# Reading a minibinder's interface with creatininase

The target is a bacterial creatininase.

Target sequence: MDKLIINNMTWPELEAEMEHIKVALVPVGSCEQHGPNTTFATDAARAAAYAEKLAVRCKNKVVVFPCVNYGLSLHHMDFPGTVTLQVETMMHLLVDIGVSIAQHGIRKILFLNAHGGNFPALEGAVISLKQNHEIDAYWSAVGSEISLGGLTGLPKLNGHACEVETSSCLYLCPETVRSERVPGIIQDSMLTHDSFVKGGAAWSWKNDASLNGALGDARKATYEIGKKMTEDSLDYMEKIVDEIIGRP

Starting minibinder: SDEETDRRLNELQKKLTPEEVLNQLAAVAIGLGEQRSMGDAFRTVKVVRKLLEENGKADFAEARREAAKVVGDLAFLDEVFESFLEVLELILQ

Computed backbone of the complex, before any changes:
């Protein structure tokens, strides 16, 4: 098999490839609002599609596991349909996934994250996997969210339901994108002290960031922008996977 | 450099309305803020909003100076402006 996507494999098919597999890729998304521009599946669909494209590049050295479709989305709960996990629940979920994978002999794990709010659980999970289970675990943001500075020339692209994220969706998961899109309705937050906003508990996306949930202007999104930023990111992520493989 | 970033932002904003400038700056600042400082993100957005409302445009050298008076993490502020430039260069080409 040229790429290993566990959702497309039987257990004997996986067993036949096990001696080649060096790293497990675990996509991580959310179930959260993305304004009227892209669906609730945005983060999960982006992460899953990104991981699949990375597997095409890395061939049988990696295997892609099912995407985690729920994340830490407390600050989006004022929009109907958003689902959030508790931080400790998500951390334990990621640890359980990592431990299960490692019991089969795949002891290097890379979580590919599409939602910024997942950071506390991801950081806790990779520390726990390393410290408590001796598993070589990492996490990285997918696509344009990778901040590599001047060494690679890759742009530091961030946002929510904006032209950048929507462009990535047009390339990776076009079924999530609505043809009629709108700019964000940006709020003027009164919450200016970090202690009020750390952990997402004291602030609300609807009240403090955007009334309609979107930022920027998704009408400026294009497939071509999405392809360029995604493929440039994949070029670098392939090197990161190779570096992980090379570590003791 | 900061000066080169601000100069390029001033040039590129000529291709945008004030509302578009604010929306795209907010996207960058809030996106980066989730992993750094939401407070500094909100303060940065407020500074730029005020300049756009008062002048119809933002002088980004002035915006940086004014934001520096109210943010706690100057490295975050630098990243916001750098990322904002990178987004504009990508979408306006």
């Amino acid at each position: 098999m040229d790429k290993l996507i566990i959702n497309n494999m039987t257990w004997p098919e996986l067993e036949a490839e096990m001696e080649h597999i060096k790293v497990a890729l675990v996509p991580v998304g959310s179930c959260e609002q993305h304004g009227p521009n892209t669906t609730f599946a945005t983060d999960a669909a982006r992460a899953a599609a990104y991981a699949e494209k990375l597997a095409v590049r890395c061939k049988n050295k990696v295997v892609v596991f099912p995407c985690v479709n729920y994340g830490l989305s407390l600050h989006h709960m004022d929009f109907p349909g958003t689902v959030t996990l508790q931080v400790e629940t998500m951390m334990h979920l990621l640890v359980d996934i990592g431990v299960s994978i490692a019991q089969h002999g795949i002891r290097k794990i890379l979580f590919l994250n599409a939602h910024g709010g997942n950071f506390p659980a991801l950081e806790g999970a990779v520390i726990s996997l390393k410290q408590n289970h001796e598993i070589d675990a990492y996490w990285s943001a997918v696509g344009s969210e990778i901040s590599l500075g001047g060494l690679t020339g890759l742009p530091k692209l961030n946002g929510h339901a904006c032209e950048v994220e929507t462009s990535s969706c047009l390339y990776l998961c076009p079924e999530t994108v609505r043809s009629e899109r709108v700019p964000g309705i940006i709020q003027d937050s009164m919450l200016t002290h970090d202690s009020f906003v750390k952990g997402g508990a004291a602030w609300s996306w609807k009240n403090d960031a955007s009334l309609n949930g979107a930022l920027g202007d998704a009408r400026k999104a294009t497939y071509e922008i999405g392809k360029k930023m995604t493929e440039d990111s994949l070029d670098y992520m392939e090197k990161i996977v190779d570096e992980i493989i090379g570590r003791p | 450099s900061d000066e080169e970033t601000d100069r390029r932002l001033n040039e590129l904003q000529k291709k945008l309305t004030p509302e578009e400038v604010l929306n795209q700056l907010a996207a960058v600042a809030i996106g980066l803020g989730e992993q750094r400082s939401m407070g500094d993100a909100f303060r940065t957005v407020k500074v730029v909003r005020k300049l756009l409302e008062e002048n119809g445009k933002a002088d980004f050298a002035e915006a940086r100076r004014e934001a520096a008076k109210v943010v706690g993490d100057l490295a975050f502020l630098d990243e916001v402006f750098e990322s904002f430039l990178e987004v504009l260069e990508l979408i306006l080409q």

The structures here are computed rather than measured, so every effect on binding is a prediction too.

## Helix 2 and the start of helix 3

Predicted binding to the target improves after M38->P. At the start of the binder's helix 3, methionine lies against target V197 and W203, and proline keeps the W203 contact. Nearby, binder E34 gains contact with W203 but also comes close to the like-charged target E32, while binder S37 loses its hydrogen bond to target D194. Proline often suits the first turn of a helix, but these contacts do not clearly explain the gain. This variant becomes the current lead.

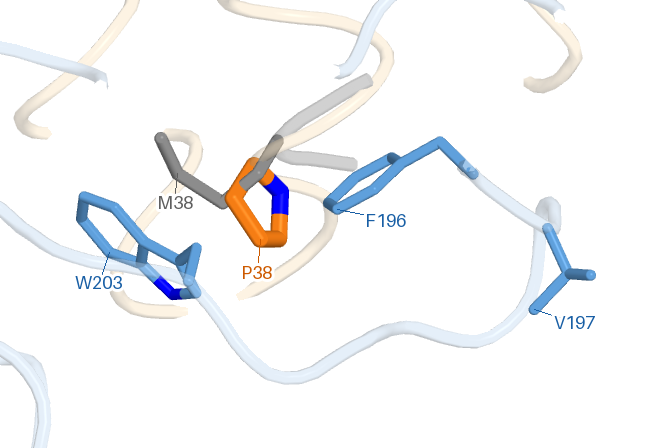
M38->P beside target F196, V197 and W203, with the old side chain in gray, the new one in orange and target residues in blue. Throughout, dashed lines are the polar contacts of just the one model drawn; the description keeps to bonds found in a majority of the models.

All told, the N23->S + V28->P variant is predicted to bind more strongly than the current lead. Both positions are in helix 2. The smaller S23 preserves asparagine's hydrogen bonds to the backbone of target G184 and G216 and its contact with I186, while P28, like valine, only grazes target N158.

Around them, binder E20 gains a salt bridge to target R219, binder L22 meets target I186, and binder R49 hydrogen-bonds to the I186 backbone. Binder E34 is no longer close to target E32, and binder E79 loses contact with target K156. The helix may be seating better, though neither mutation can be credited alone. Both are carried forward.

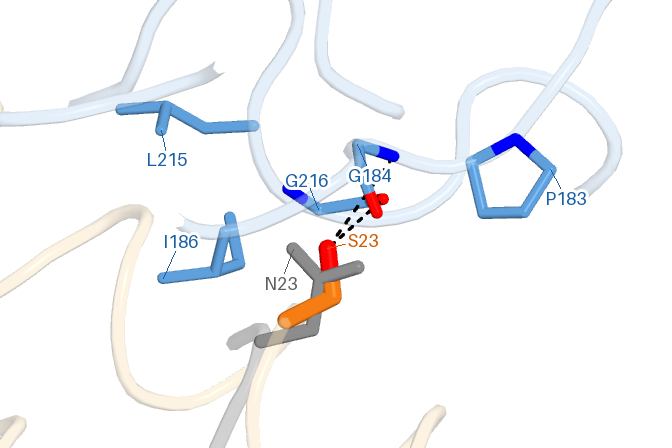
N23->S with target P183, G184, I186, L215 and G216.

For E20->Q + G39->W, the predicted result is a large loss of binding relative to the current lead. In helix 2, Q20 replaces an unfavorable charge pairing with target D217 by a hydrogen bond, but gives up the salt bridge to target R219. In helix 3, G39 scarcely reaches target D194 and V197, whereas W39 rests on target L191. Elsewhere, target N158 loses its contact with binder L32 and gains a hydrogen bond from binder S83. Tryptophan may be too bulky here, but the pair leaves the cause unresolved. Neither mutation is kept.

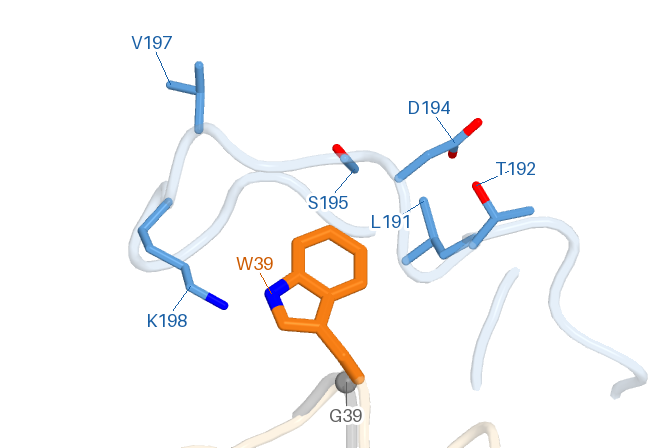
G39->W among target L191, T192, D194, V197 and K198.

Modeled binding is reduced after E34->G. This glutamate at the end of helix 2 lies against target H75 and hydrogen-bonds to it. Glycine has no side chain to do either and only brushes target W203. Losing the H75 interaction is a likely cause, and glycine's flexibility may also loosen the helix end. The current lead keeps E34.

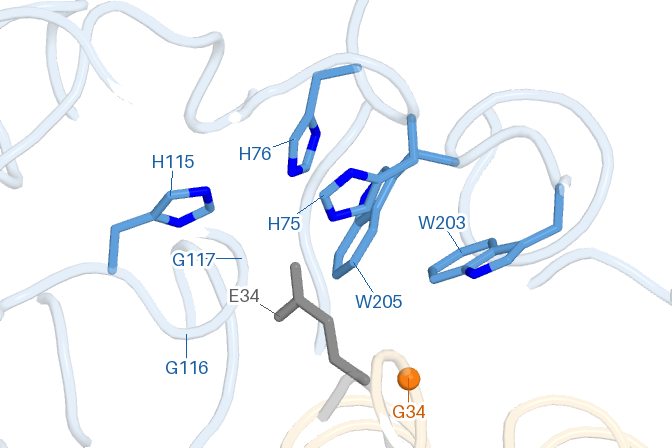
E34->G near target H75, H76, G116, W203 and W205.

Overall, the G39->H variant is expected to bind about as well as the current lead. Histidine reaches target L191 and A201, binder E34 meets target G117, and binder K46 meets target T192, but binder E20 loses its salt bridge to target R219. These changes may offset one another, since added contact need not mean added affinity. The current lead stays as it is.

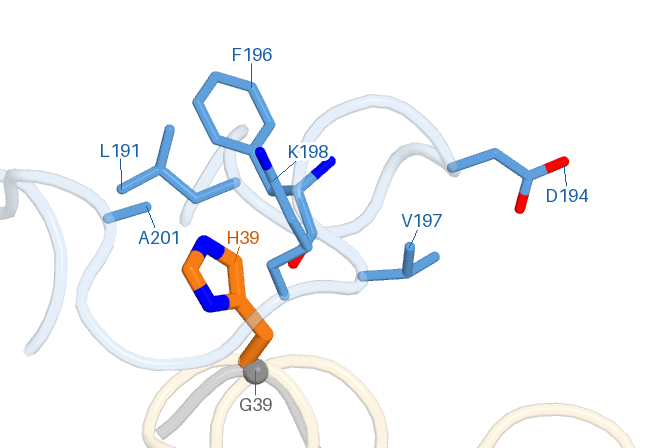
G39->H with target L191, D194, V197 and A201.

For the reversion P38->M, the computed result is near parity with the current lead. In this background both side chains lie against target V197 and W203, although with methionine binder E34 no longer nestles against target H75. Proline's earlier advantage therefore seems to depend on the surrounding sequence, and either nonpolar residue can cover this patch. P38 stays.

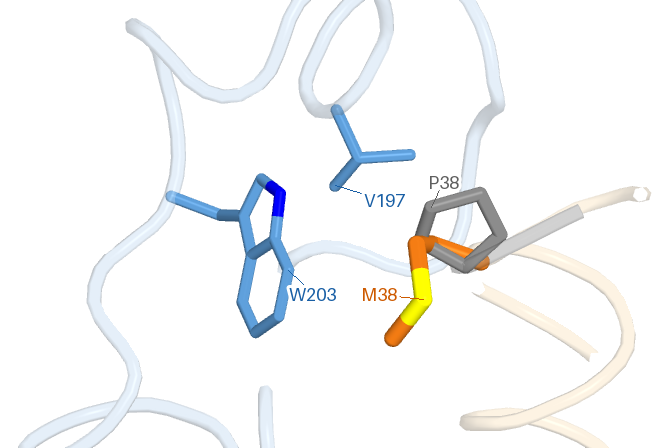
P38->M beside target V197 and W203.

## Helix 2, the connecting loop and the face of helix 3

Predicted binding improves after E20->L + Q35->Y + G39->H. L20 gives up the salt bridge to target R219, but it removes a negative charge beside target D217 and settles against that residue and P183. In the loop between helices 2 and 3, Q35 contacts target F119, whereas Y35 lies on target G116, where the lack of a side chain can leave room for a flat ring. H39 again reaches target L191, and binder K46 again meets target T192.

Because G39->H alone makes little difference, the gain plausibly involves L20, Y35 or the combination. All three mutations pass into the current lead.

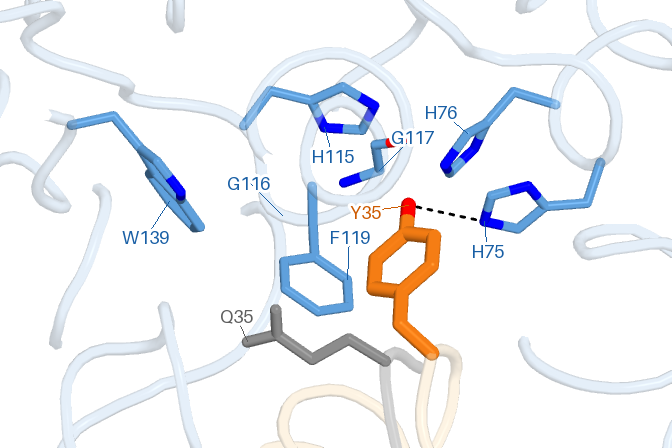
Q35->Y near target H75, H115, G116, G117 and F119.

All told, the F42->A variant is predicted to bind far more weakly than the current lead. From helix 3, the phenylalanine ring fits among target S189, L191, W203 and D208. Alanine retains only a faint contact with S189, and binder R43 loses its hydrogen bond to the backbone of target T192. This single mutation suggests that F42 is an anchor, filling a space that a methyl group cannot. F42 is retained.

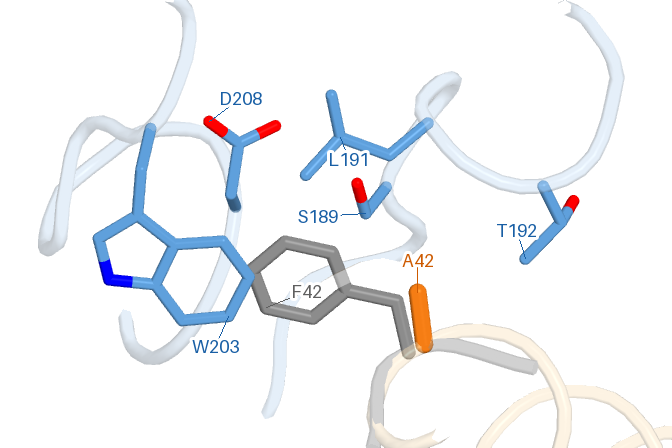
F42->A among target S189, L191, T192, W203 and D208.

For I30->M + R49->L + E79->L, the result is a large predicted loss of binding. The variant cannot be placed reliably on the target, so only the old contacts offer clues. In the current lead, I30 of helix 2 sits in a nonpolar patch of target W205, A209 and L215. R49 of helix 3 hydrogen-bonds to the backbone of target I186 and Q187 and forms a salt bridge with D188, while E79 of helix 5 has no consistent partner. Leucine cannot reproduce arginine's polar bonds, and methionine may fit the patch less well, but their effects cannot be separated. None of the three is kept.

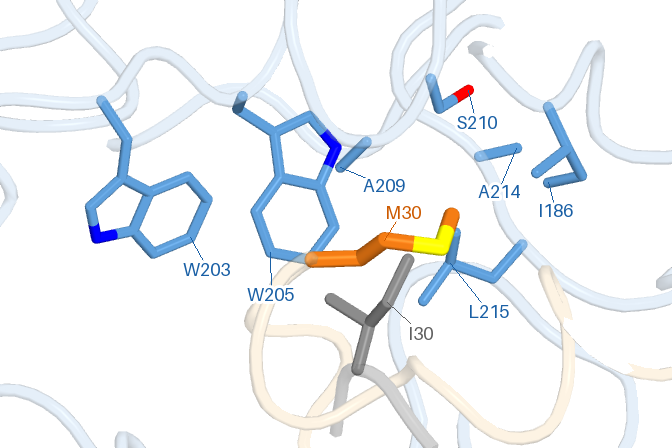
I30->M near target W205, A209 and L215, with the variant overlaid on the current lead's pose.

Modeled binding falls sharply after A26->Y + R49->F. The small A26 in helix 2 sits against target I186, where a tyrosine may not have room. Phenylalanine at binder position 49 offers neither arginine's charge for target D188 nor its hydrogen bond donors. No dependable binding arrangement emerges, and either mutation or both could be responsible. The current lead is unchanged.

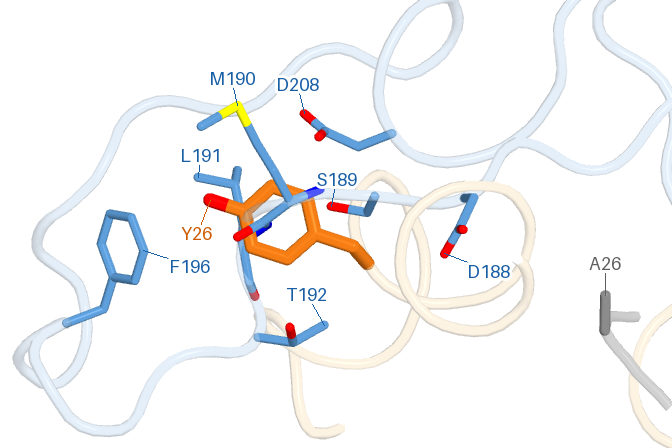
A26->Y with target D188, S189, L191 and D208, the variant superimposed on the current lead's pose.

Taken as a whole, the G31->H + Y35->E + R36->M variant is expected to bind much more weakly. In the current lead, G31 of helix 2 skims target N158, G159 and L215, Y35 covers target G116, and the loop residue R36 has no lasting target contact. Histidine may crowd the space that glycine leaves, and the loop mutations remove a ring while making the local charge more negative. These remain guesses, because the variant's position on the target is uncertain. It is set aside.

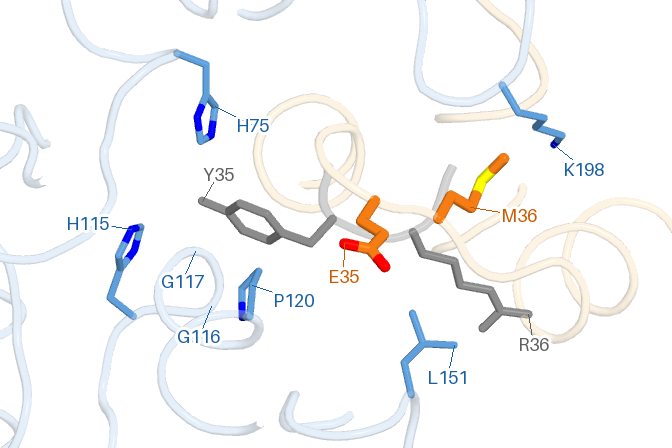
Y35->E + R36->M near target H75, G116, G117 and K198, with the variant placed in the current lead's pose.

## Along helix 3 and the loop before it

For R49->E, the computed result is a large loss of binding relative to the current lead. Arginine donates hydrogen bonds to the backbone of target I186 and Q187 and pairs with D188. Glutamate loses those bonds and puts a negative charge beside the aspartate. This variant isolates position 49, and it fits the idea that losing arginine also hurts the variants carrying leucine or phenylalanine there, though charge reversal may add its own penalty. R49 stays.

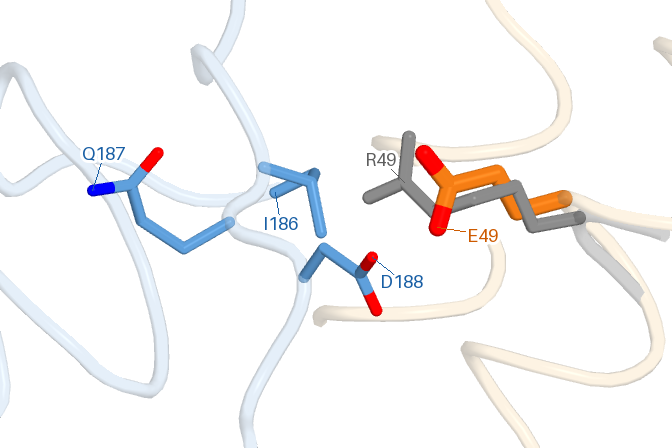
R49->E beside target I186, Q187 and D188.

Predicted binding is greatly reduced after V45->N. In helix 3, valine makes only glancing contact with target I186 and Q187, yet the asparagine variant has no reliable bound arrangement. Such light contacts do not explain the loss. A polar side chain here might disturb the binder's own packing. The current lead keeps V45.

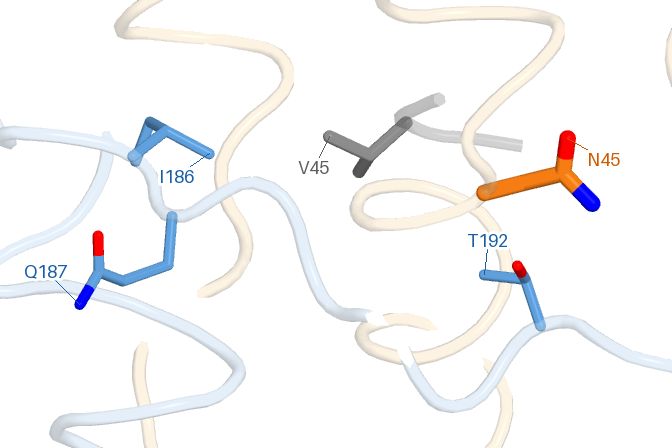
V45->N near target I186, Q187 and T192, with the variant overlaid on the current lead's pose.

All told, the S37->V variant is predicted to bind far more weakly. The loop serine only just reaches target K198, and valine has no stable target contact. The binder shifts, so that its L20 and Q24 lose contact with target D217 and its V87 loses contact with target E163. Serine just before a helix often caps it with a hydrogen bond, which valine's side chain cannot make, so a change in loop shape may spread across the interface. The mutation is not kept.

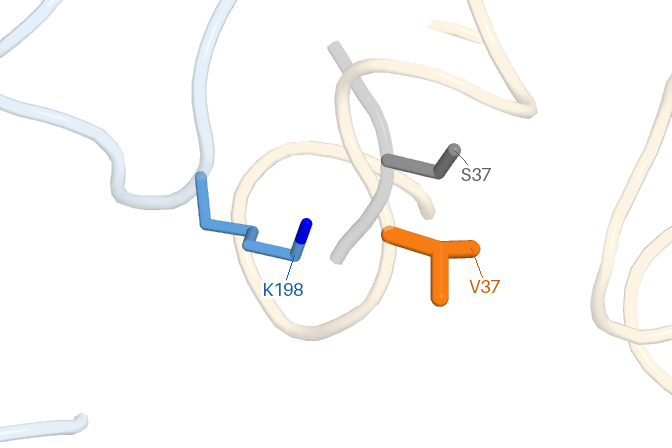
S37->V beside target K198.

## The whole interface

The best design carries E20->L + N23->S + V28->P + Q35->Y + M38->P + G39->H and is predicted to bind far better than the starting minibinder.

Final sequence: SDEETDRRLNELQKKLTPELVLSQLAAPAIGLGEYRSPHDAFRTVKVVRKLLEENGKADFAEARREAAKVVGDLAFLDEVFESFLEVLELILQ

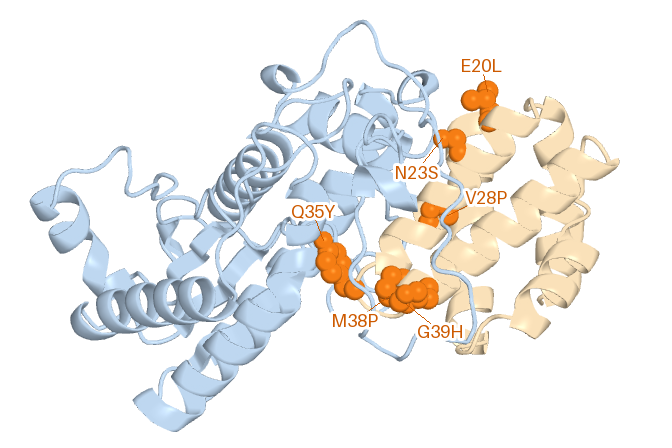
The final complex, with the target in pale blue, the binder in pale orange and side chains that differ from the start as orange spheres.

The predictions favor a binder that pairs nonpolar packing with well-placed polar groups. Single mutations give the clearest support to a large aromatic residue at binder position 42 against target L191 and W203, an arginine at 49 for target D188 and the adjacent backbone, and a hydrogen-bonding glutamate at 34 for target H75. They also favor keeping binder S37 and V45, perhaps for the binder's own shape.

Combined mutations give less direct support to leucine at binder position 20 beside target P183 and D217, serine at 23 against the target backbone, proline at 28 and tyrosine at 35 over target G116. They likewise suggest keeping binder positions 26 and 31 small and retaining I30 in its nonpolar patch. There is more freedom at binder position 38, which accepts proline or methionine, and at 39, which accepts glycine or histidine.

The predictions disfavor an acid at binder position 49, stripping the side chains at 34 or 42, and treating a residue as free to change merely because it makes little contact with the target.